A glutamine on a loop of the bleomycin resistance protein from Pseudomonadota is the most distinctive residue of this site: the starting antibody Fv surrounds it with both heavy chain (HC) and light chain (LC). All structures and binding effects here are predicted by computer, with none measured in a laboratory.

Target sequence: MNEQRWNALVPEFSVTDFGRSLAFYTNILGFSIQHQRTEPDFAYLDLEGAQIMLEQLSGNSWATGDMTPPLGRGVNFQIEISDLQPILQRLKAVQHPLFSEPEDEWYETEDSLSGQREFLVVDPDGYLLRFCQFLGEKPLES

Starting Fv: VH: EVQLVESGGGLVQPGGSLRLSCAASGFTFGDSTMHWVRQAPGKGLEWVASINPKYGTTYYADSVKGRFTISADTSKNTAYLQMNSLRAEDTAVYYCARYDYRGYLDYWGQGTLVTVSS VL: DIQMTQSPSSLSASVGDRVTITCRASQSIEFLLAWYQQKPGKAPKLLIYSADNLESGVPSRFSGSRSGTDFTLTISSLQPEDFATYYCQQGFDLPRTFGQGTKVEIK

This is the structural model for those sequences.
Amino acid sequence: MNEQRWNALVPEFSVTDFGRSLAFYTNILGFSIQHQRTEPDFAYLDLEGAQIMLEQLSGNSWATGDMTPPLGRGVNFQIEISDLQPILQRLKAVQHPLFSEPEDEWYETEDSLSGQREFLVVDPDGYLLRFCQFLGEKPLES
Amino acid sequence: EVQLVESGGGLVQPGGSLRLSCAASGFTFGDSTMHWVRQAPGKGLEWVASINPKYGTTYYADSVKGRFTISADTSKNTAYLQMNSLRAEDTAVYYCARYDYRGYLDYWGQGTLVTVSS
Amino acid sequence: DIQMTQSPSSLSASVGDRVTITCRASQSIEFLLAWYQQKPGKAPKLLIYSADNLESGVPSRFSGSRSGTDFTLTISSLQPEDFATYYCQQGFDLPRTFGQGTKVEIK
């Protein structure tokens, strides 16, 4: 694959119900489908350059252990997007709770403070997503 | 086949209580929000309450907040509406309905009648 | 709360007529609008979802459209089984809200 088509790293989520997960990622989270196929059900998704693959969990899946939800234990996925509000609204509309409410964080870089607003949500199978919005940089106070 | 069957309606005095049940089959119960929608005789549809059974999150219409409690038992594939401090204006047919990530009430039960009268 | 204003409240029509029902949202609800049909003594039935998508098993004479916050349900050639009450409903925010309903009657 070349970098123009695919990111150098693209996680693939094994999902217990492909139709449910595809609807969640596209209708609620706002990902667009770049490529989709059947047998197995699979989709390659993009949201503002963040790329995730979904594949229906089956007996032929590459599983390193027990695939009983919650899935994705021990990892989380940071996804930077330009505006958190559309996703927050759609999650509220389907009563899908947040793992963590939106908060602003400012952290020191070399010579400035860098800000981000962030919330966390667990997908239907347990994959932990960390959506963040860059708030900009400001000078350190002397 | 998706099916929703309400039960528990009946006649009750003002100030009384009643518990409605919505037995669900034909789908994974925790994948959808479950809603109660009511219709007073000769009137339009009014949303009452909803629950996401997987996460336990609930919402209520202002007209019932504090008096009604929605709950779900995923082991029984059943949603409930506990109605307390009932008033005459709560008289209606109560429907349960399924709402999913597509954002629509795609399956409805046949309804159960609640009459609040002295 | 998002108000859904539906018009007309009732209409009379003959078999074969084109029928148009409108629904206006008090604020943007994107495409998150559904149309339901309800016959006397029956539960509502989903006809249209996401403003213009036909639910499985619904005849192609039903269609939906959107212009901003204005939504339209059209029945291109009314059939005897289409005499019913129709409701719009927004799925954008809580509380869920319905239009007041439109009763379609035999002329």

Numbering is sequential along each chain, and residues without an HC or LC label belong to the target. The glutamine is Gln95, and nearby helices present Phe24, Ile28, Ala93 and Val94. Each step mutates the best design so far, called the reference.

The first step is LC L32K, at a CDR-L1 leucine with no steady target contact. The variant ranks higher and becomes the reference. The lysine lies near Arg90, a like charge, so its own contacts do not explain the gain, though LC Asp93 picks up a hydrogen bond to Gln89.

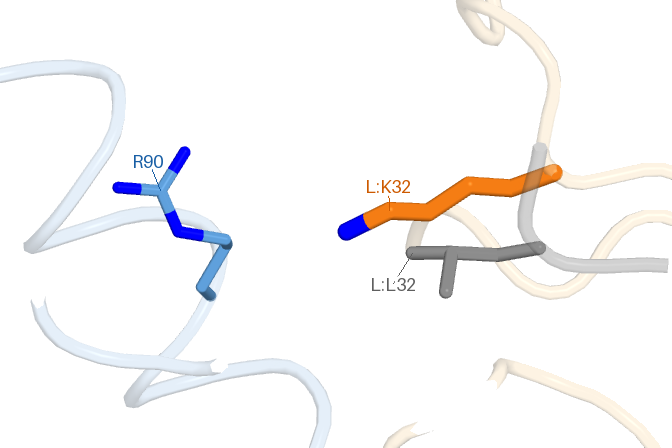
LC L32K beside Arg90, with the old side chain gray, the new one orange and target residues blue. Each close-up shows one of several predicted models, with close polar atoms joined by dashes; some don't hold up in repeat predictions, and the text doesn't count them.

HC Y55L replaces a CDR-H2 tyrosine that rests against His96 and Pro97. Predicted binding is far worse, and the mutation is dropped. The Fv can no longer be placed reliably, which suggests that leucine cannot replace a flat ring against these two cyclic side chains.

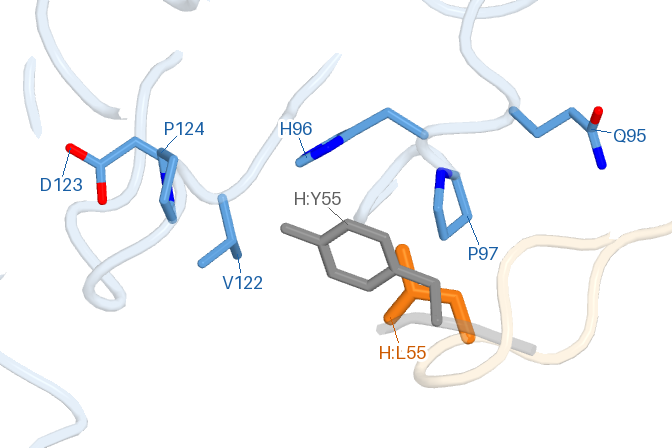
HC Y55L with the target stretches Gln95 to Pro97 and Val122 to Pro124.

Next comes HC S50N, at a CDR-H2 serine that hydrogen-bonds to Gln95 through both side chain and backbone. It ranks lower and is set aside. Asparagine still bonds to Gln95, but the backbone bond goes, and HC Asn52 and HC Thr57 lose some packing. The larger amide probably crowds a close fit.

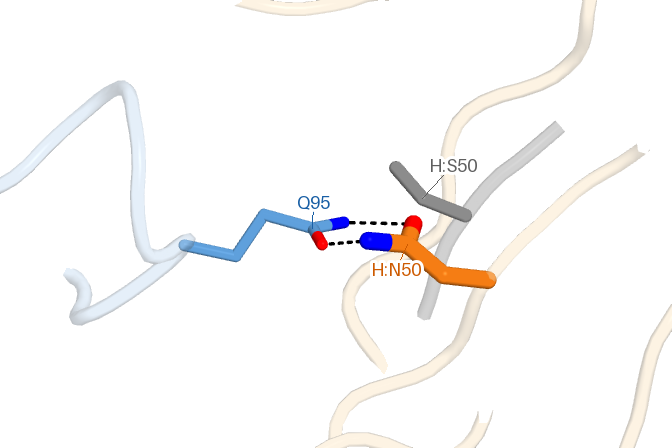
HC S50N next to Gln95.

HC R102S changes a CDR-H3 arginine that makes no lasting contact. This design is predicted to bind better and takes over as the reference. Serine only grazes Asn27, while HC Tyr101 gains contact with Arg20. Shedding a long, positive side chain may help the loop settle on a surface that has arginines of its own.

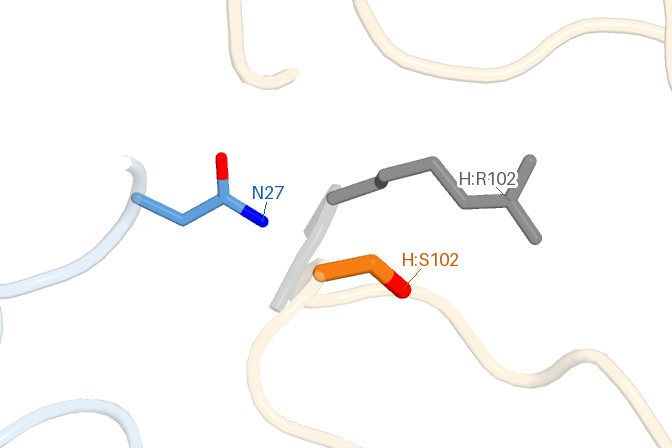
HC R102S near Asn27.

In HC T58H+Y101N+S102H, the threonine and serine being replaced only brush Gln95 and Asn27, respectively. The tyrosine lies against Arg20, Ala23, Phe24, Ile28 and Val94, and hydrogen-bonds to Asn27 and His96. The combination ranks far lower and is discarded. Its binding geometry is uncertain. Stripping the ring from that largely hydrophobic patch is the likeliest cause, although no mutation is isolated.

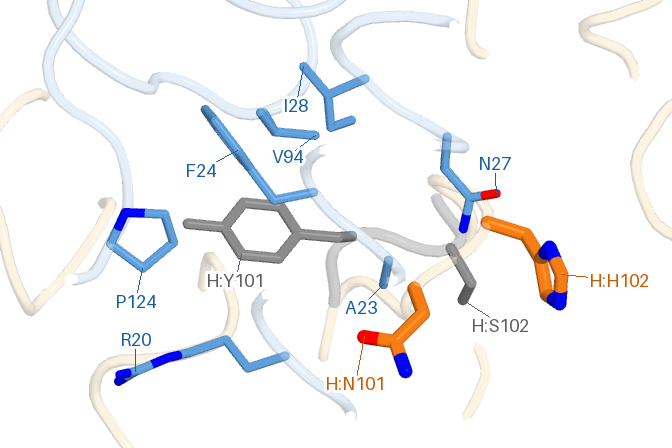
HC Y101N+S102H with Arg20, Ala23, Phe24, Asn27, Ile28 and Val94.

HC Y59R swaps a CDR-H2 tyrosine in light contact with Lys92 and Gln95. The reference stays, since the variant is predicted to bind worse. Arginine does lean on Gln95, but a positive charge near Lys92 may cost more than that contact returns.

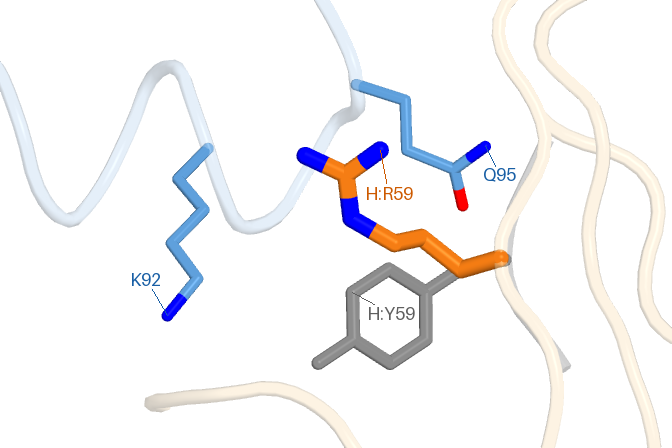
HC Y59R with Lys92 and Gln95.

HC D31P+Y59H+Y101Q alters the CDR-H1 aspartate that forms a salt bridge with Arg20, the tyrosine skimming Lys92 and Gln95, and the tyrosine on the hydrophobic patch. The result ranks far lower and is not kept. No dependable arrangement of the complex emerges. Losing either the charge pair or the ring on the patch could account for it.

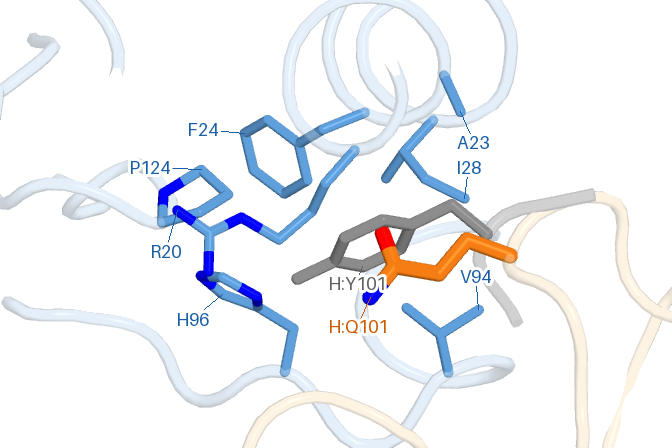
HC Y101Q, with the variant overlaid on the earlier design's pose, among Arg20, Ala23, Phe24, Ile28, Val94 and His96.

HC T33V acts on a CDR-H1 threonine touching Val94. The ranking is essentially unchanged, so threonine stays. Valine has nearly the same shape and makes the same contact, implying that the hydroxyl matters little.

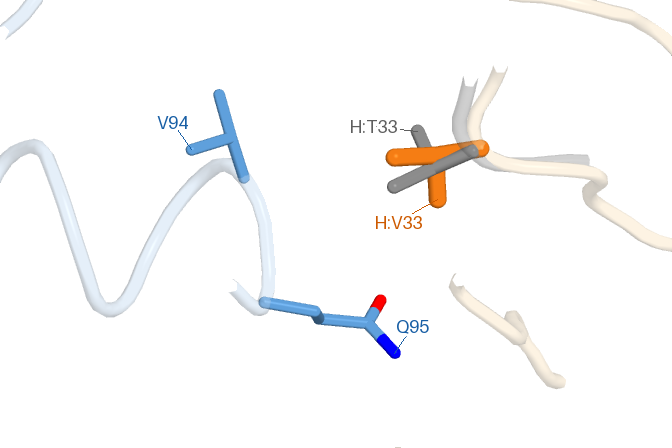
HC T33V with Val94 and Gln95.

The next step joins HC G103F with LC F92Y+R96L. The CDR-H3 glycine has no steady contact. In CDR-L3, the phenylalanine touches Gln89 and bonds to it through the backbone, and the arginine hydrogen-bonds to the backbone of Ala93. Together the mutations rank higher, and all enter the reference. HC Phe103 now lies against Ile28, Arg90 and Ala93, LC Tyr92 preserves the Gln89 contacts, and LC Leu96 has no regular partner. Newly covered nonpolar surface is a plausible reason, but the credit belongs to the set.

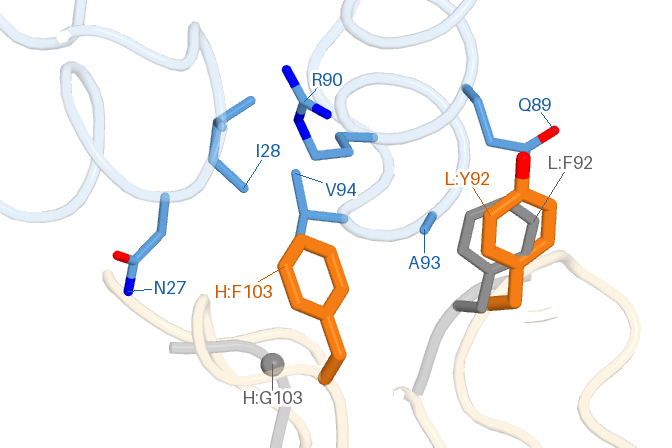
HC G103F and LC F92Y with Ile28, Gln89, Arg90, Ala93 and Val94.

HC P53V+Y55W with LC Y92F changes a CDR-H2 proline without target contacts, the ring on His96 and Pro97, and the ring on Gln89. This variant is predicted to bind far worse and is abandoned. Tryptophan keeps the old contacts and reaches Val122, LC Phe92 still holds Gln89, and HC Val53 stays clear of the target, while HC Thr33 loses Val94. The contacts hardly explain such a drop; extra bulk or the missing proline may distort CDR-H2.

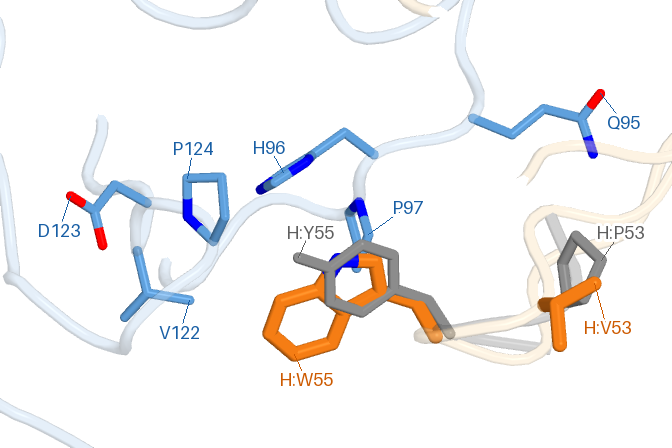
HC P53V+Y55W with Gln95 to Pro97 and Val122 to Pro124.

HC T33V+F103S with LC E30G replaces the threonine on Val94, the phenylalanine on Ile28, Arg90 and Ala93, and a CDR-L1 glutamate with no steady partner. It falls far below the reference, which stands. Valine retains Val94, but neither serine nor glycine engages the target. Since HC T33V was neutral earlier, suspicion falls on the lost ring, though LC E30G could contribute.

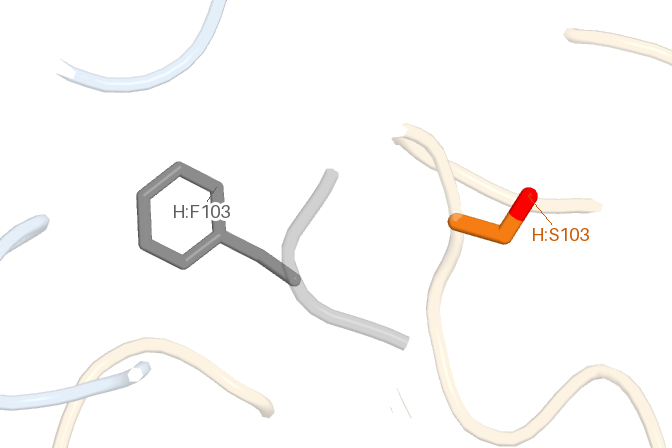
HC F103S, with the old binder overlaid on the new pose and no target residue close enough to draw.

LC Y92F now appears alone, at the tyrosine that contacts Gln89 by packing and a backbone hydrogen bond. The designs rank about level, and tyrosine is retained. Phenylalanine keeps the packing, though not the bond, so either ring seems adequate. This also points to the HC mutations as the source of the loss with HC P53V+Y55W.

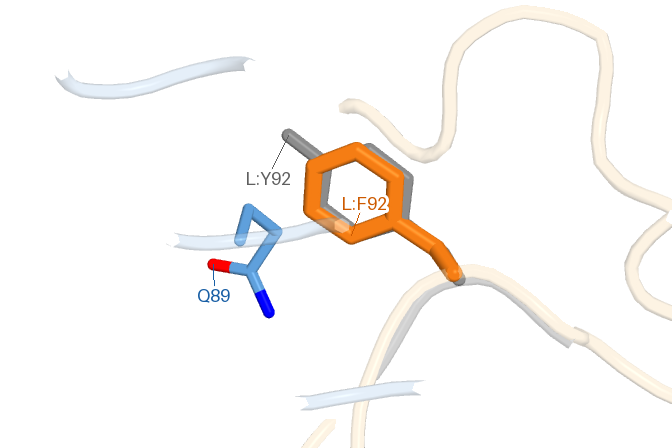
LC Y92F against Gln89.

HC T57K changes a CDR-H2 threonine that nestles against Gln95 and Pro97, hydrogen-bonding to both the side chain and backbone of Gln95. Lysine ranks far lower and is rejected. The packing and the bond from the antibody's backbone survive, but the bond to the target's backbone disappears. A short side chain with a well-placed hydroxyl appears to matter here.

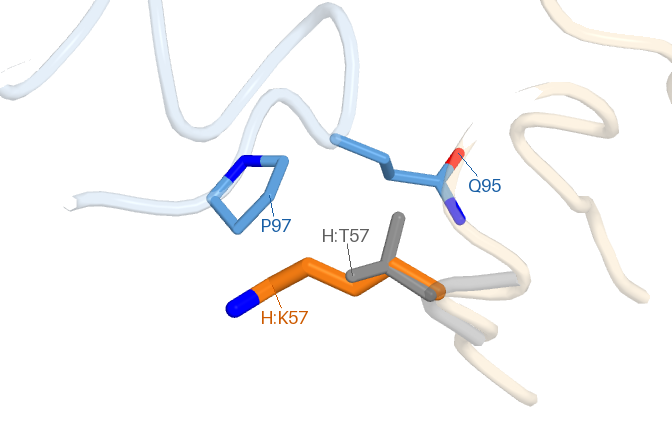
HC T57K with Gln95 and Pro97.

HC S50Q+Y55L with LC L94D replaces the serine bonded to Gln95, the tyrosine on His96 and Pro97, and a CDR-L3 leucine that touches Lys92 and Gln95 and bonds to Lys92 through its backbone. Binding is predicted to be far worse, leaving the reference in place. The Fv finds no trustworthy position. HC Y55L did the same alone, so little can be learned about the other mutations.

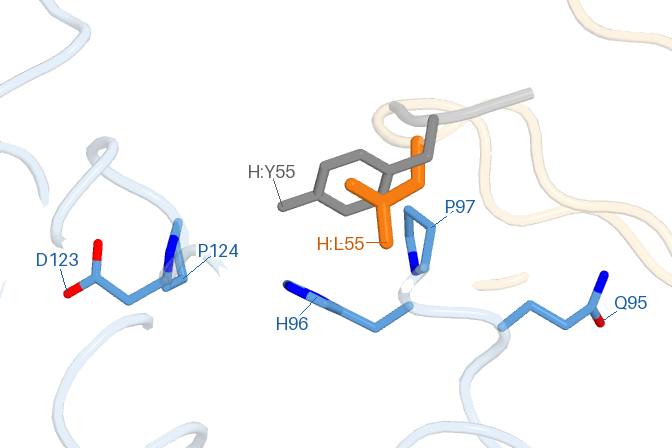
HC Y55L, with the variant overlaid on the earlier design's pose, near Gln95, His96, Pro97, Asp123 and Pro124.

The best design carries HC R102S+G103F and LC L32K+F92Y+R96L. It ranks far higher than the start, and its interface is predicted with confidence.

Final Fv: VH: EVQLVESGGGLVQPGGSLRLSCAASGFTFGDSTMHWVRQAPGKGLEWVASINPKYGTTYYADSVKGRFTISADTSKNTAYLQMNSLRAEDTAVYYCARYDYSFYLDYWGQGTLVTVSS VL: DIQMTQSPSSLSASVGDRVTITCRASQSIEFKLAWYQQKPGKAPKLLIYSADNLESGVPSRFSGSRSGTDFTLTISSLQPEDFATYYCQQGYDLPLTFGQGTKVEIK

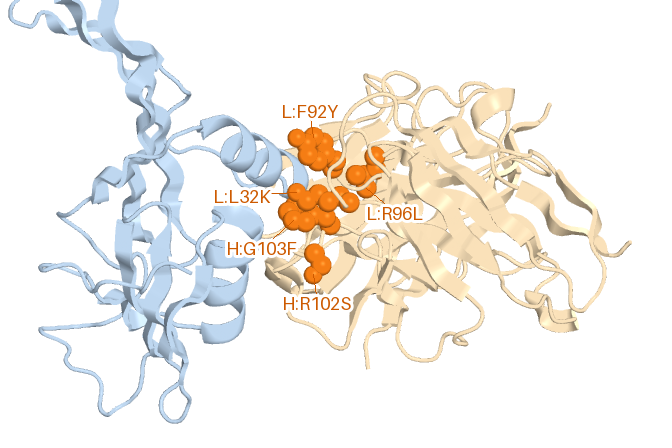
The final complex, with the target pale blue, the binder pale orange and side chains that differ from the start as orange spheres.

For this target, the predictions favor small hydroxyl side chains around Gln95, at HC Ser50 and HC Thr57, and a tyrosine at HC 55 against His96 and Pro97. They favor aromatic cover for the helical patch from HC Tyr101 and HC Phe103, although that evidence comes from combined mutations. HC Asp31 and LC Asp93 supply negative partners for Arg20 and Lys92, but neither is tested alone. Serine is preferred to arginine at HC 102, and lysine to leucine at LC 32. Threonine or valine serves at HC 33, and either ring at LC 92. The predictions argue against larger side chains at HC 50, positive ones at HC 57 and HC 59, leucine at HC 55, and small or polar replacements for the CDR-H3 rings.